# Fitting a nanobody to a helical site on an Orf172 domain protein

This site asked a binder to cover a small hydrophobic patch while satisfying the charged side chains and exposed backbone around it. Burying valine, leucine and phenylalanine is usually favorable, but stripping water from neighboring aspartates and arginines is costly unless they receive new partners.

The target was the bacteriophage T5 Orf172 DNA-binding domain-containing protein from Pricia antarctica, and the binder was a 113-residue nanobody. All structures and binding effects were computed rather than measured.

Target sequence: MPVNDGYVYLVKLPFRNLYKIGRTQYPEVRLKGHVAGSEMLACALCPDYKTVERDLRNRYKSKLVKGREWFNLSVSQIKEVISFLNAGALDMDLLNKIAIIRKQWELIDTFLLSIQIKQRRHYSAMD

Starting nanobody: QVQLQESGGGLVQAGGSLRLSCAASGNTSSIYIVGWYRQAPGKEREFVAAIYRNGGTIYADSVKGRFTISRDNAKNTVYLQMNSLKPEDTAVYYCASNFGSYWGQGTQVTVSS

Predicted starting complex, target first:
Amino acid sequence: MPVNDGYVYLVKLPFRNLYKIGRTQYPEVRLKGHVAGSEMLACALCPDYKTVERDLRNRYKSKLVKGREWFNLSVSQIKEVISFLNAGALDMDLLNKIAIIRKQWELIDTFLLSIQIKQRRHYSAMD
Amino acid sequence: QVQLQESGGGLVQAGGSLRLSCAASGNTSSIYIVGWYRQAPGKEREFVAAIYRNGGTIYADSVKGRFTISRDNAKNTVYLQMNSLKPEDTAVYYCASNFGSYWGQGTQVTVSS
């Protein structure tokens, strides 16, 4: 693999509204290193992947919660990051991209509904 | 080190069309994605469309099927063809490179009913 090529990815933490924008040359190893229940919502092979990761992190800087890599992204921002990564991906044909996007949207929609339910329960308990 | 200049904005009737241009100069070899964003009065800036150097395109749901982004490599220029314009498309449109690392100054689009 060329030295400047690598993967940029979006990971969702379990049980929290936190999203990691990260990079790796070894996505299978990196996925195993995350907390159990974490989900890799997108992973794209990018030229100049360190620059792509930095620029994406800077774009969502106002949503930074912890360190330089954990963000409280909105629904539209999650969809945006996934779209940016999937459209820039090397080595995937159109049908594979469509299948991955559909699965990711189903997962995101299910997860966002669960957050809305938890937020309503949390707000009610504070009453 | 990268300069972006938008053009092509103006006043147009609902249902009409405009084509915006984003001309890049300076270190243009460093640009791997160019995007359009827009900001209506009193609202936050929102993503509209983007194009990668490799040709991959992204569109916001609100503009899919109406807007088309394209690139002329010989001119270092990205275009946004906006068809079937609606009053809610009224905004200042900004060109940005590399997810917002560099911004143009914006061009006004006004869609009258």
């Amino acid at each position: 693999m060329p030295v400047n090529d690598g993967y940029v990815y979006l990971v969702k933490l379990p049980f929290r509204n936190l999203y990691k924008i990260g990079r790796t040359q070894y996505p299978e190893v990196r996925l195993k290193g995350h907390v159990a229940g974490s989900e890799m919502l997108a992973c794209a092979l990018c030229p100049d992947y360190k620059t792509v990761e930095r620029d994406l992190r800077n774009r969502y800087k106002s949503k930074l919660v912890k360190g330089r890599e954990w963000f409280n992204l909105s629904v539209s921002q999650i969809k945006e990051v996934i779209s940016f990564l999937n459209a820039g991906a090397l080595d995937m044909d159109l049908l594979n991209k469509i299948a991955i996007i559909r699965k990711q949207w189903e997962l995101i929609d299910t997860f966002l509904l669960s957050i809305q339910i938890k937020q309503r329960r949390h707000y009610s308990a504070m009453d | 080190q990268v300069q972006l200049q938008e053009s092509g904005g103006g006043l147009v009737q609902a249902g009409g069309s405009l084509r915006l241009s984003c001309a890049a100069s300076g270190n243009t070899s460093s640009i791997y994605i160019v995007g359009w964003y827009r900001q209506a009065p009193g609202k936050e800036r929102e993503f509209v469309a983007a194009i990668y150097r490799n040709g991959g395109t992204i569109y916001a749901d609100s503009v899919k099927g109406r807007f088309t982004i394209s690139r002329d490599n010989a001119k270092n220029t990205v275009y946004l063809q906006m068809n079937s314009l609606k009053p809610e498309d009224t905004a200042v449109y900004y060109c940005a490179s590399n997810f917002g690392s560099y911004w143009g100054q914006g061009t006004q689009v006004t869609v009258s009913s």

Residues are numbered sequentially along each chain, without an antibody numbering scheme.

In the starting model, the binder's CDR3 placed Phe99 against target Asp55, Leu56, Arg59 and Phe84. Binder Ile33, Phe47, Tyr52 and Ile58 also gathered around Phe84, with Tyr52 hydrogen-bonding to its backbone. Binder Tyr32 and Ser101 formed hydrogen bonds with target Asp55, and framework Tyr37 formed one with target Arg59.

## Trial 1: Tyr32Ile, Ile58Leu and Ser101Arg

Together, Tyr32Ile, Ile58Leu and Ser101Arg made predicted binding stronger than in the starting design. In CDR1, Tyr32 had touched target Val52 and hydrogen-bonded to Asp55, whereas Ile32 lay against Asp48, Thr51 and Val52. In CDR2, Leu58 kept isoleucine's contacts with target Ser83, Phe84 and Ala87. In CDR3, Arg101 replaced serine's hydrogen bond to target Asp55 with a salt bridge, although it approached the target's positive Arg54.

Two unchanged binder residues also joined in: Arg53 formed a salt bridge with target Asp48, and Asn98 hydrogen-bonded to target Asp55. Better pairing with these aspartates may have helped, but no single change could be credited. This variant became the current lead.

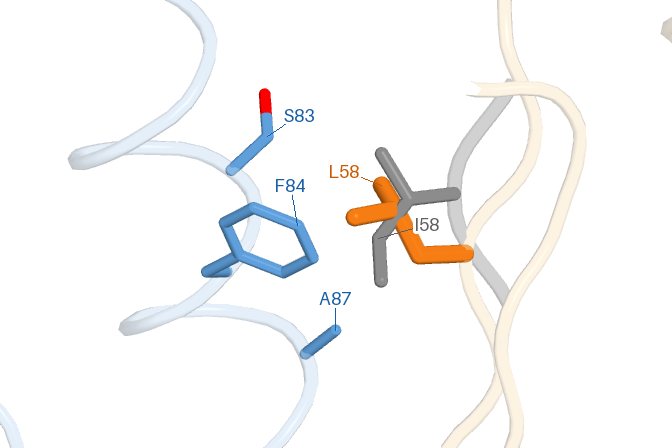
Ile58Leu beside target Ser83, Phe84 and Ala87, with the old side chain in gray, the new one in orange and target residues in blue. In every panel, a dashed line is a polar contact in that particular model; the text counts only contacts that most of the models share.

## Trial 2: Asn54Asp

Asn54Asp was computed to be highly unfavorable. This CDR2 asparagine had hydrogen-bonded to the backbone of target Gly88, and the variant could not be placed reliably on the target. An amide can donate a hydrogen bond to a backbone carbonyl, while a charged carboxylate cannot, so losing a donor and adding a charge was a plausible cause. Asn54 stayed.

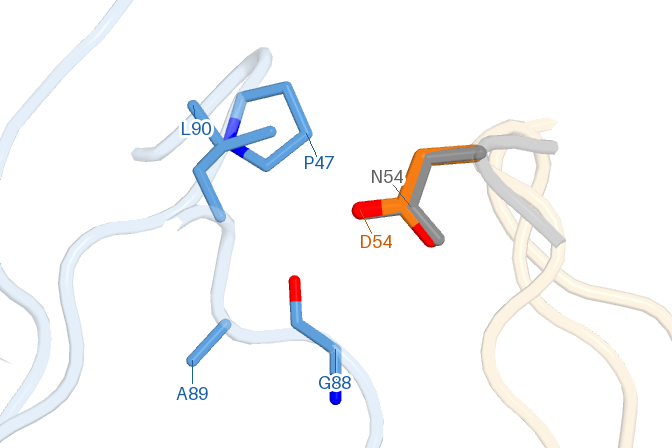
Asn54Asp overlaid on the earlier pose, near target Pro47, Gly88, Ala89 and Leu90.

## Trial 3: Ile33Tyr, Arg53Leu and Phe99Ile

With Ile33Tyr, Arg53Leu and Phe99Ile, predicted binding was much weaker. In the current lead, Ile33 touched target Phe84, Arg53 paired with target Asp48, and Phe99 spanned the hydrophobic patch. No dependable pose emerged for the variant. Crowding at position 33, loss of the salt bridge and removal of the central ring could each have contributed, and all three changes were dropped.

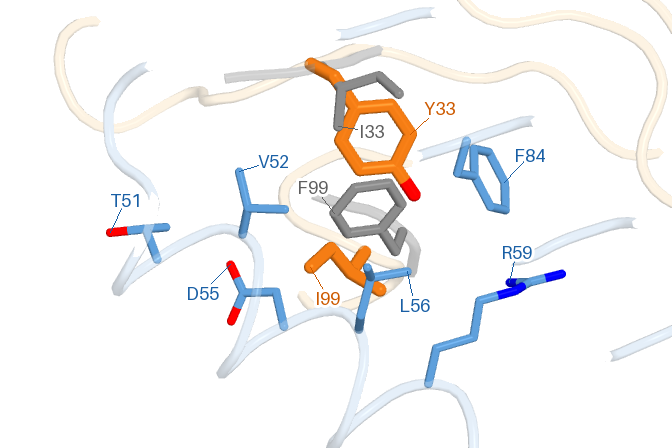
Phe99Ile and Ile33Tyr overlaid on the earlier pose, with target Val52, Asp55, Leu56, Arg59 and Phe84.

## Trial 4: Thr57Phe

The predicted effect of Thr57Phe was positive. Both threonine and phenylalanine at this CDR2 position only grazed target Ala87, so the contacts did not explain the gain. Phe57 was carried forward.

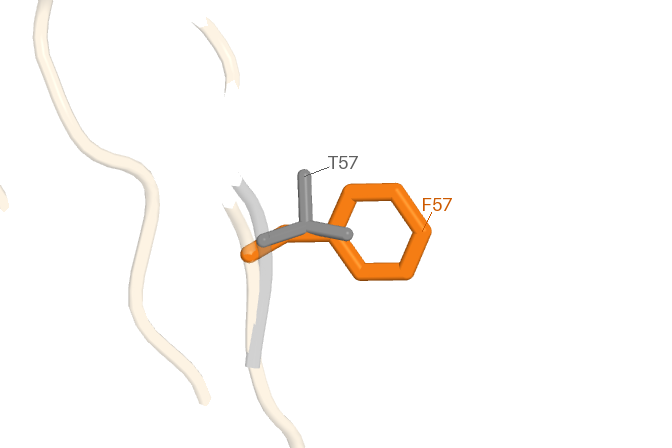
Thr57Phe, with no target residue near enough to be drawn.

## Trial 5: Leu58Phe

Leu58Phe weakened predicted binding sharply. Leucine had rested against target Ser83, Phe84 and Ala87, but phenylalanine reached only Ser83. A regained hydrogen bond between binder Tyr37 and target Arg59 did not compensate. The rigid ring apparently fitted this helix surface less well than a branched aliphatic chain, and Leu58 was retained.

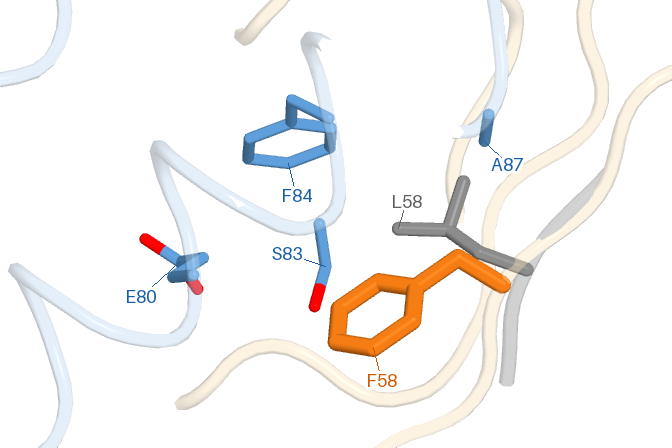
Leu58Phe beside target Glu80, Ser83, Phe84 and Ala87.

## Trial 6: Phe99Tyr

Phe99Tyr left predicted binding essentially unchanged. Either ring contacted target Val52, Asp55, Leu56, Arg59 and Phe84, and the residue's backbone hydrogen bond to Arg59 persisted. The added hydroxyl seemed to be tolerated without finding a useful partner. The current lead kept Phe99.

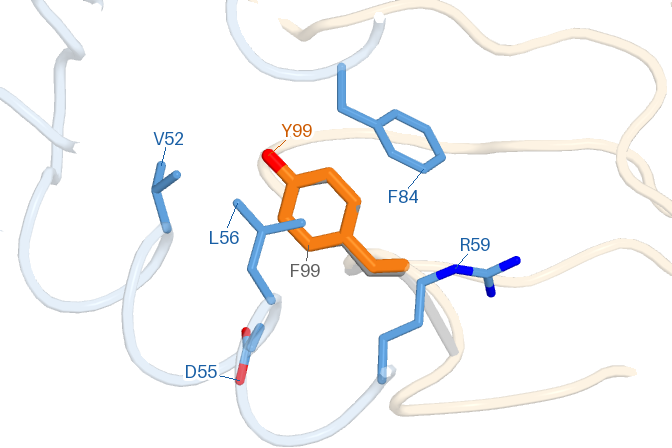
Phe99Tyr among target Val52, Asp55, Leu56, Arg59 and Phe84.

## Trial 7: Ile33Val

Ile33Val was computed to be favorable. Isoleucine had touched target Phe84, whereas valine, one carbon smaller, made no persistent target contact. Binder Tyr52 also stopped packing against Phe84, though it kept its hydrogen bond to that residue's backbone. Relief of crowding was possible, but the lost contacts alone did not account for the improvement. Val33 entered the current lead.

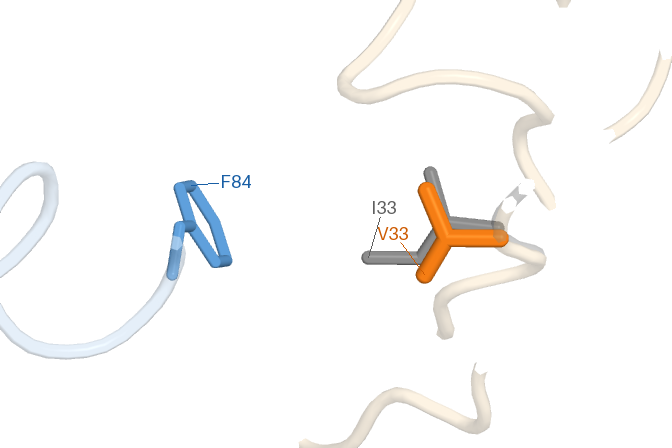
Ile33Val next to target Phe84.

## Trial 8: Tyr52Phe

Tyr52Phe had a large negative predicted effect. The CDR2 tyrosine had hydrogen-bonded to the backbone of target Phe84 and leaned on Ala87 and Gly88. Phenylalanine held no consistent contact, the binder shifted, and its Leu58 lost touch with target Ala87. Since only the hydroxyl was removed, that hydrogen bond probably helped hold the loop in register. The change was rejected.

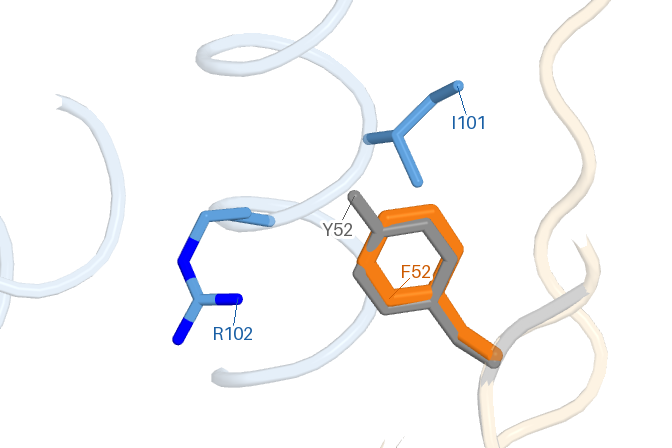
Tyr52Phe with the old binder overlaid on the new pose, near target Ile101 and Arg102.

## Trial 9: Asn98Arg

Predicted binding fell steeply with Asn98Arg. In CDR3, Asn98 had sat against target Asp55 and hydrogen-bonded to it; the arginine variant had no trustworthy pose. Arginine might look like a natural partner for aspartate, but it was perhaps too long here, and it added positive charge to a region already holding target Arg54 and binder Arg101. Asn98 remained.

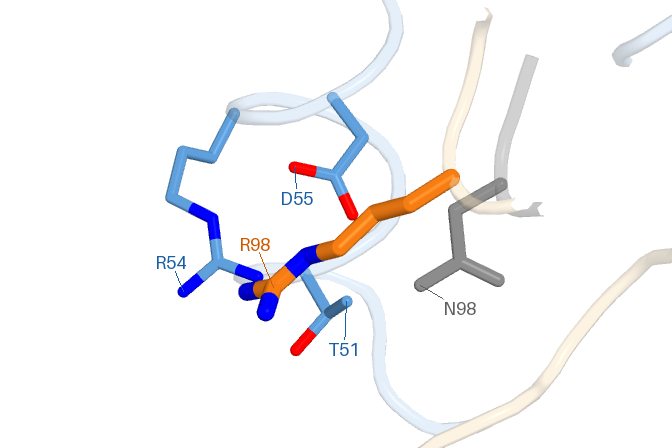
Asn98Arg overlaid on the earlier pose, near target Thr51, Arg54 and Asp55.

## Trial 10: Gly100Ile

Gly100Ile was computed to be strongly unfavorable. Glycine had only brushed target Asn58, yet with isoleucine the binder's placement became uncertain. Glycine allows tight approaches and backbone angles that a beta-branched residue resists, so the change may have disturbed the loop presenting Phe99. It was not kept.

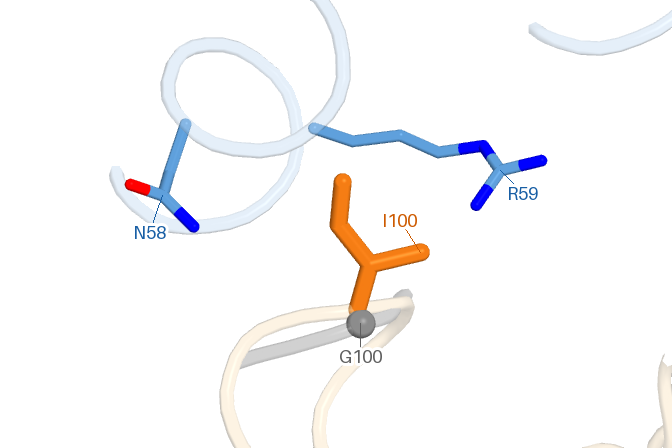
Gly100Ile overlaid on the earlier pose, beside target Asn58 and Arg59.

## Trial 11: Asn54Gln

The predicted effect of Asn54Gln was about neutral. Glutamine preserved the hydrogen bond to the backbone of target Gly88 and added contacts with Pro47 and Leu90, without evident benefit. Taken with Asn54Asp, this suggested that a neutral amide mattered more than side-chain length. The current lead still carried Asn54.

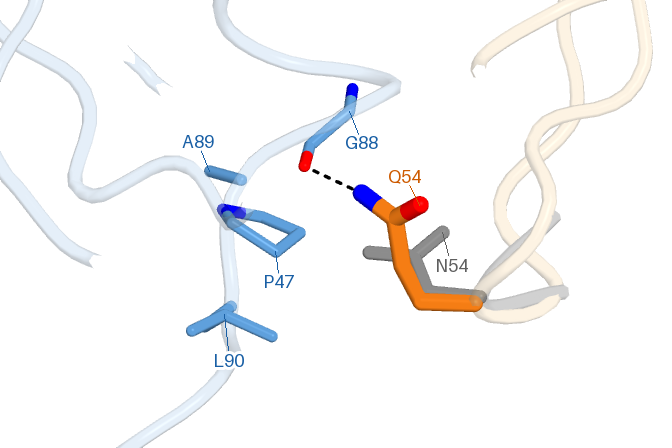
Asn54Gln beside target Pro47, Gly88, Ala89 and Leu90.

## Trial 12: Gly56Ser, Leu58Asp and Arg101Ser

Combining Gly56Ser, Leu58Asp and Arg101Ser gave weaker predicted binding. The binder adopted a different pose, in which Ser56 lacked glycine's faint contact with target Ala87 and Asp58 lost leucine's contacts with Ser83, Phe84 and Ala87. Ser101 touched target Asp55, as Arg101 did in the current lead, where the earlier salt bridge was no longer seen. Putting a charge at the hydrophobic position 58 was a reasonable suspect, but it was not tested alone. The set was discarded.

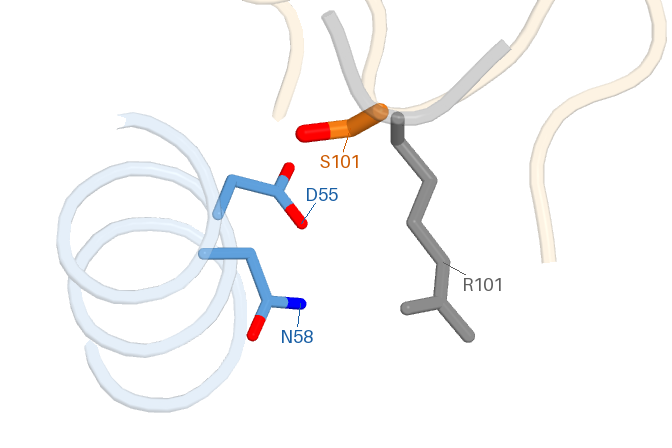
Arg101Ser near target Asp55 and Asn58.

## Trial 13: Phe57Pro

Phe57Pro had a negative predicted effect. The marginal contact with target Ala87 disappeared, binder Asn54 lost its hydrogen bond to target Gly88, and binder Ile32 came away from target Thr51. Proline restricts the backbone and lacks an amide hydrogen, so a distortion of CDR2 could have spread to those positions. Phe57 stayed.

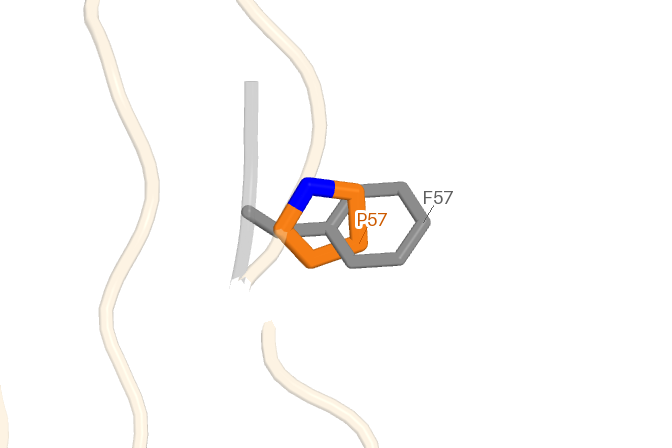
Phe57Pro, with no target residue within drawing range.

## Trial 14: Leu58Phe with Val33 present

Leu58Phe, now made in a lead carrying Val33, gave much weaker predicted binding. Phenylalanine again kept target Ser83 while losing Phe84 and Ala87. Shortening binder residue 33 had evidently not made the ring acceptable, and leucine was kept.

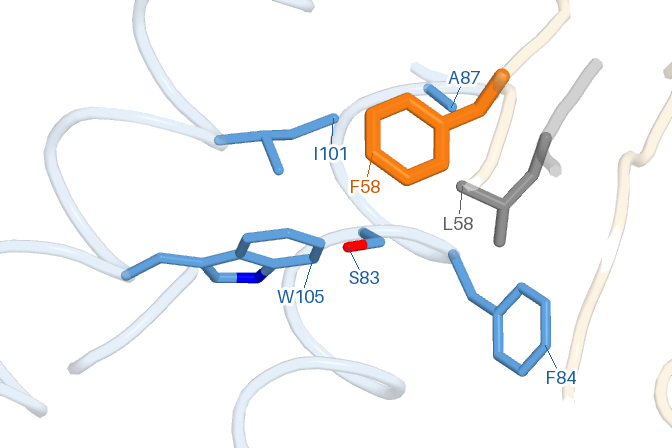
Leu58Phe with target Ser83, Phe84, Ala87, Ile101 and Trp105.

## Trial 15: Ile32Phe, Gly56Phe and Leu58Asn

Ile32Phe, Gly56Phe and Leu58Asn were jointly computed to be very unfavorable. Ile32 had fitted against target Asp48, Thr51 and Val52, Gly56 had skimmed Ala87, and Leu58 had covered the surface around Phe84. The variant yielded no convincing complex. Added bulk at two positions or polarity at the third might have been responsible, and none of the changes was adopted.

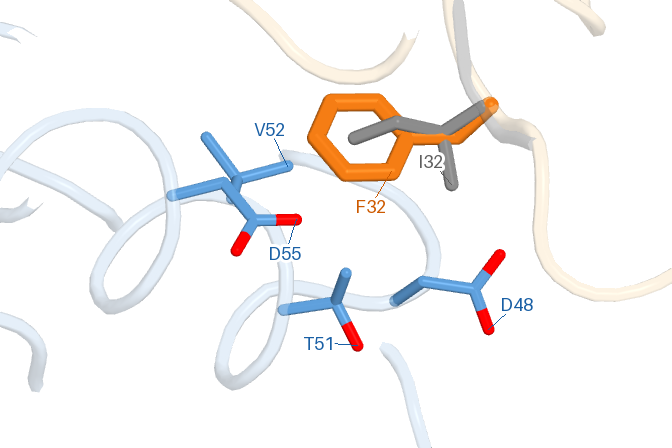
Ile32Phe overlaid on the earlier pose, near target Asp48, Thr51, Val52 and Asp55.

## Trial 16: Ile32Trp, Tyr52Phe and Arg53Tyr

Predicted binding was far weaker with Ile32Trp, Tyr52Phe and Arg53Tyr. These changes enlarged the residue facing target Val52, removed the hydroxyl bonded to target Phe84 and eliminated the charge paired with target Asp48. The resulting pose was too uncertain to interpret. Because Tyr52Phe had been damaging alone, the trial said little about the other two changes. The current lead stood.

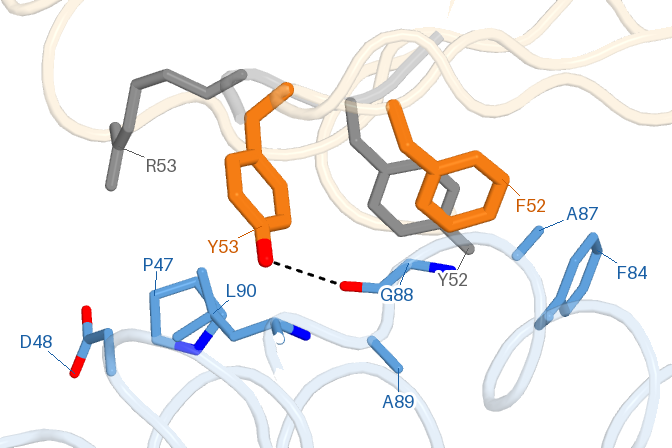
Arg53Tyr and Tyr52Phe with target residues including Asp48, Phe84, Ala87 and Gly88.

## Trial 17: Tyr52Trp, Asn54Asp and Leu58Ser

Tyr52Trp, Asn54Asp and Leu58Ser together had a strongly negative predicted effect. The original residues had supplied hydrogen bonds to the target backbone at Phe84 and Gly88 and packing around Ala87; without them, no reliable arrangement was found. Asn54Asp could have sufficed to cause this, so the individual effects of tryptophan and serine remained unknown. The variant was set aside.

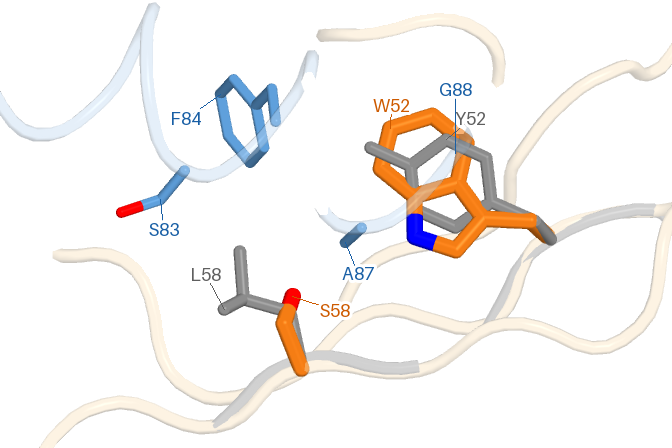
Tyr52Trp and Leu58Ser overlaid on the earlier pose, near target Ser83, Phe84, Ala87 and Gly88.

## The final design

The best design came from trial 7 and carried Tyr32Ile, Ile33Val, Thr57Phe, Ile58Leu and Ser101Arg. Its predicted binding was much stronger than that of the starting nanobody, and its interface was modelled with confidence.

Final sequence: QVQLQESGGGLVQAGGSLRLSCAASGNTSSIIVVGWYRQAPGKEREFVAAIYRNGGFLYADSVKGRFTISRDNAKNTVYLQMNSLKPEDTAVYYCASNFGRYWGQGTQVTVSS

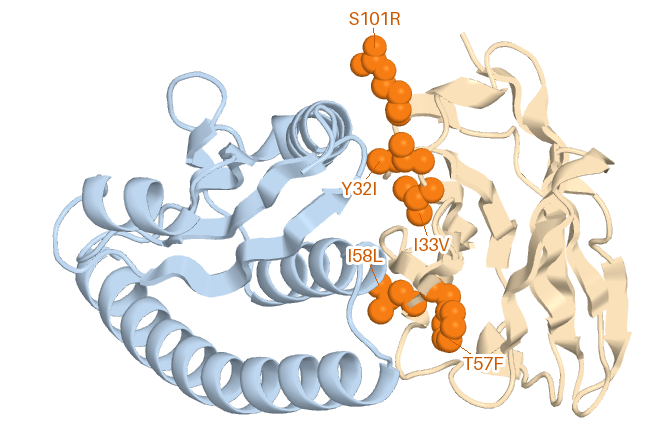
The final complex, with the target in pale blue, the binder in pale orange and side chains that differ from the start as orange spheres.

## What the predictions favored

At the center, the predictions favored an aromatic ring at binder position 99, either Phe or Tyr, over target Val52, Leu56 and Phe84. A branched aliphatic residue such as Leu58 suited target Ser83, Phe84 and Ala87. The binder's Ile32 and framework Tyr37 and Phe47 completed the packing.

Around that center, they favored well-matched polar groups: the binder's Tyr52 hydroxyl for the backbone of target Phe84, a neutral amide at 54 for Gly88, and compact Asn98 for Asp55. Binder Arg53 paired with target Asp48 and Arg101 lay against Asp55, although neither arginine was tested alone. Val33 and Phe57 were also preferred despite making little or no direct contact.

The single changes to avoid in the binder, by these predictions, were removing the hydroxyl at 52 or introducing aspartate at 54, proline at 57, phenylalanine at 58, arginine at 98 or a bulky isoleucine in place of Gly100.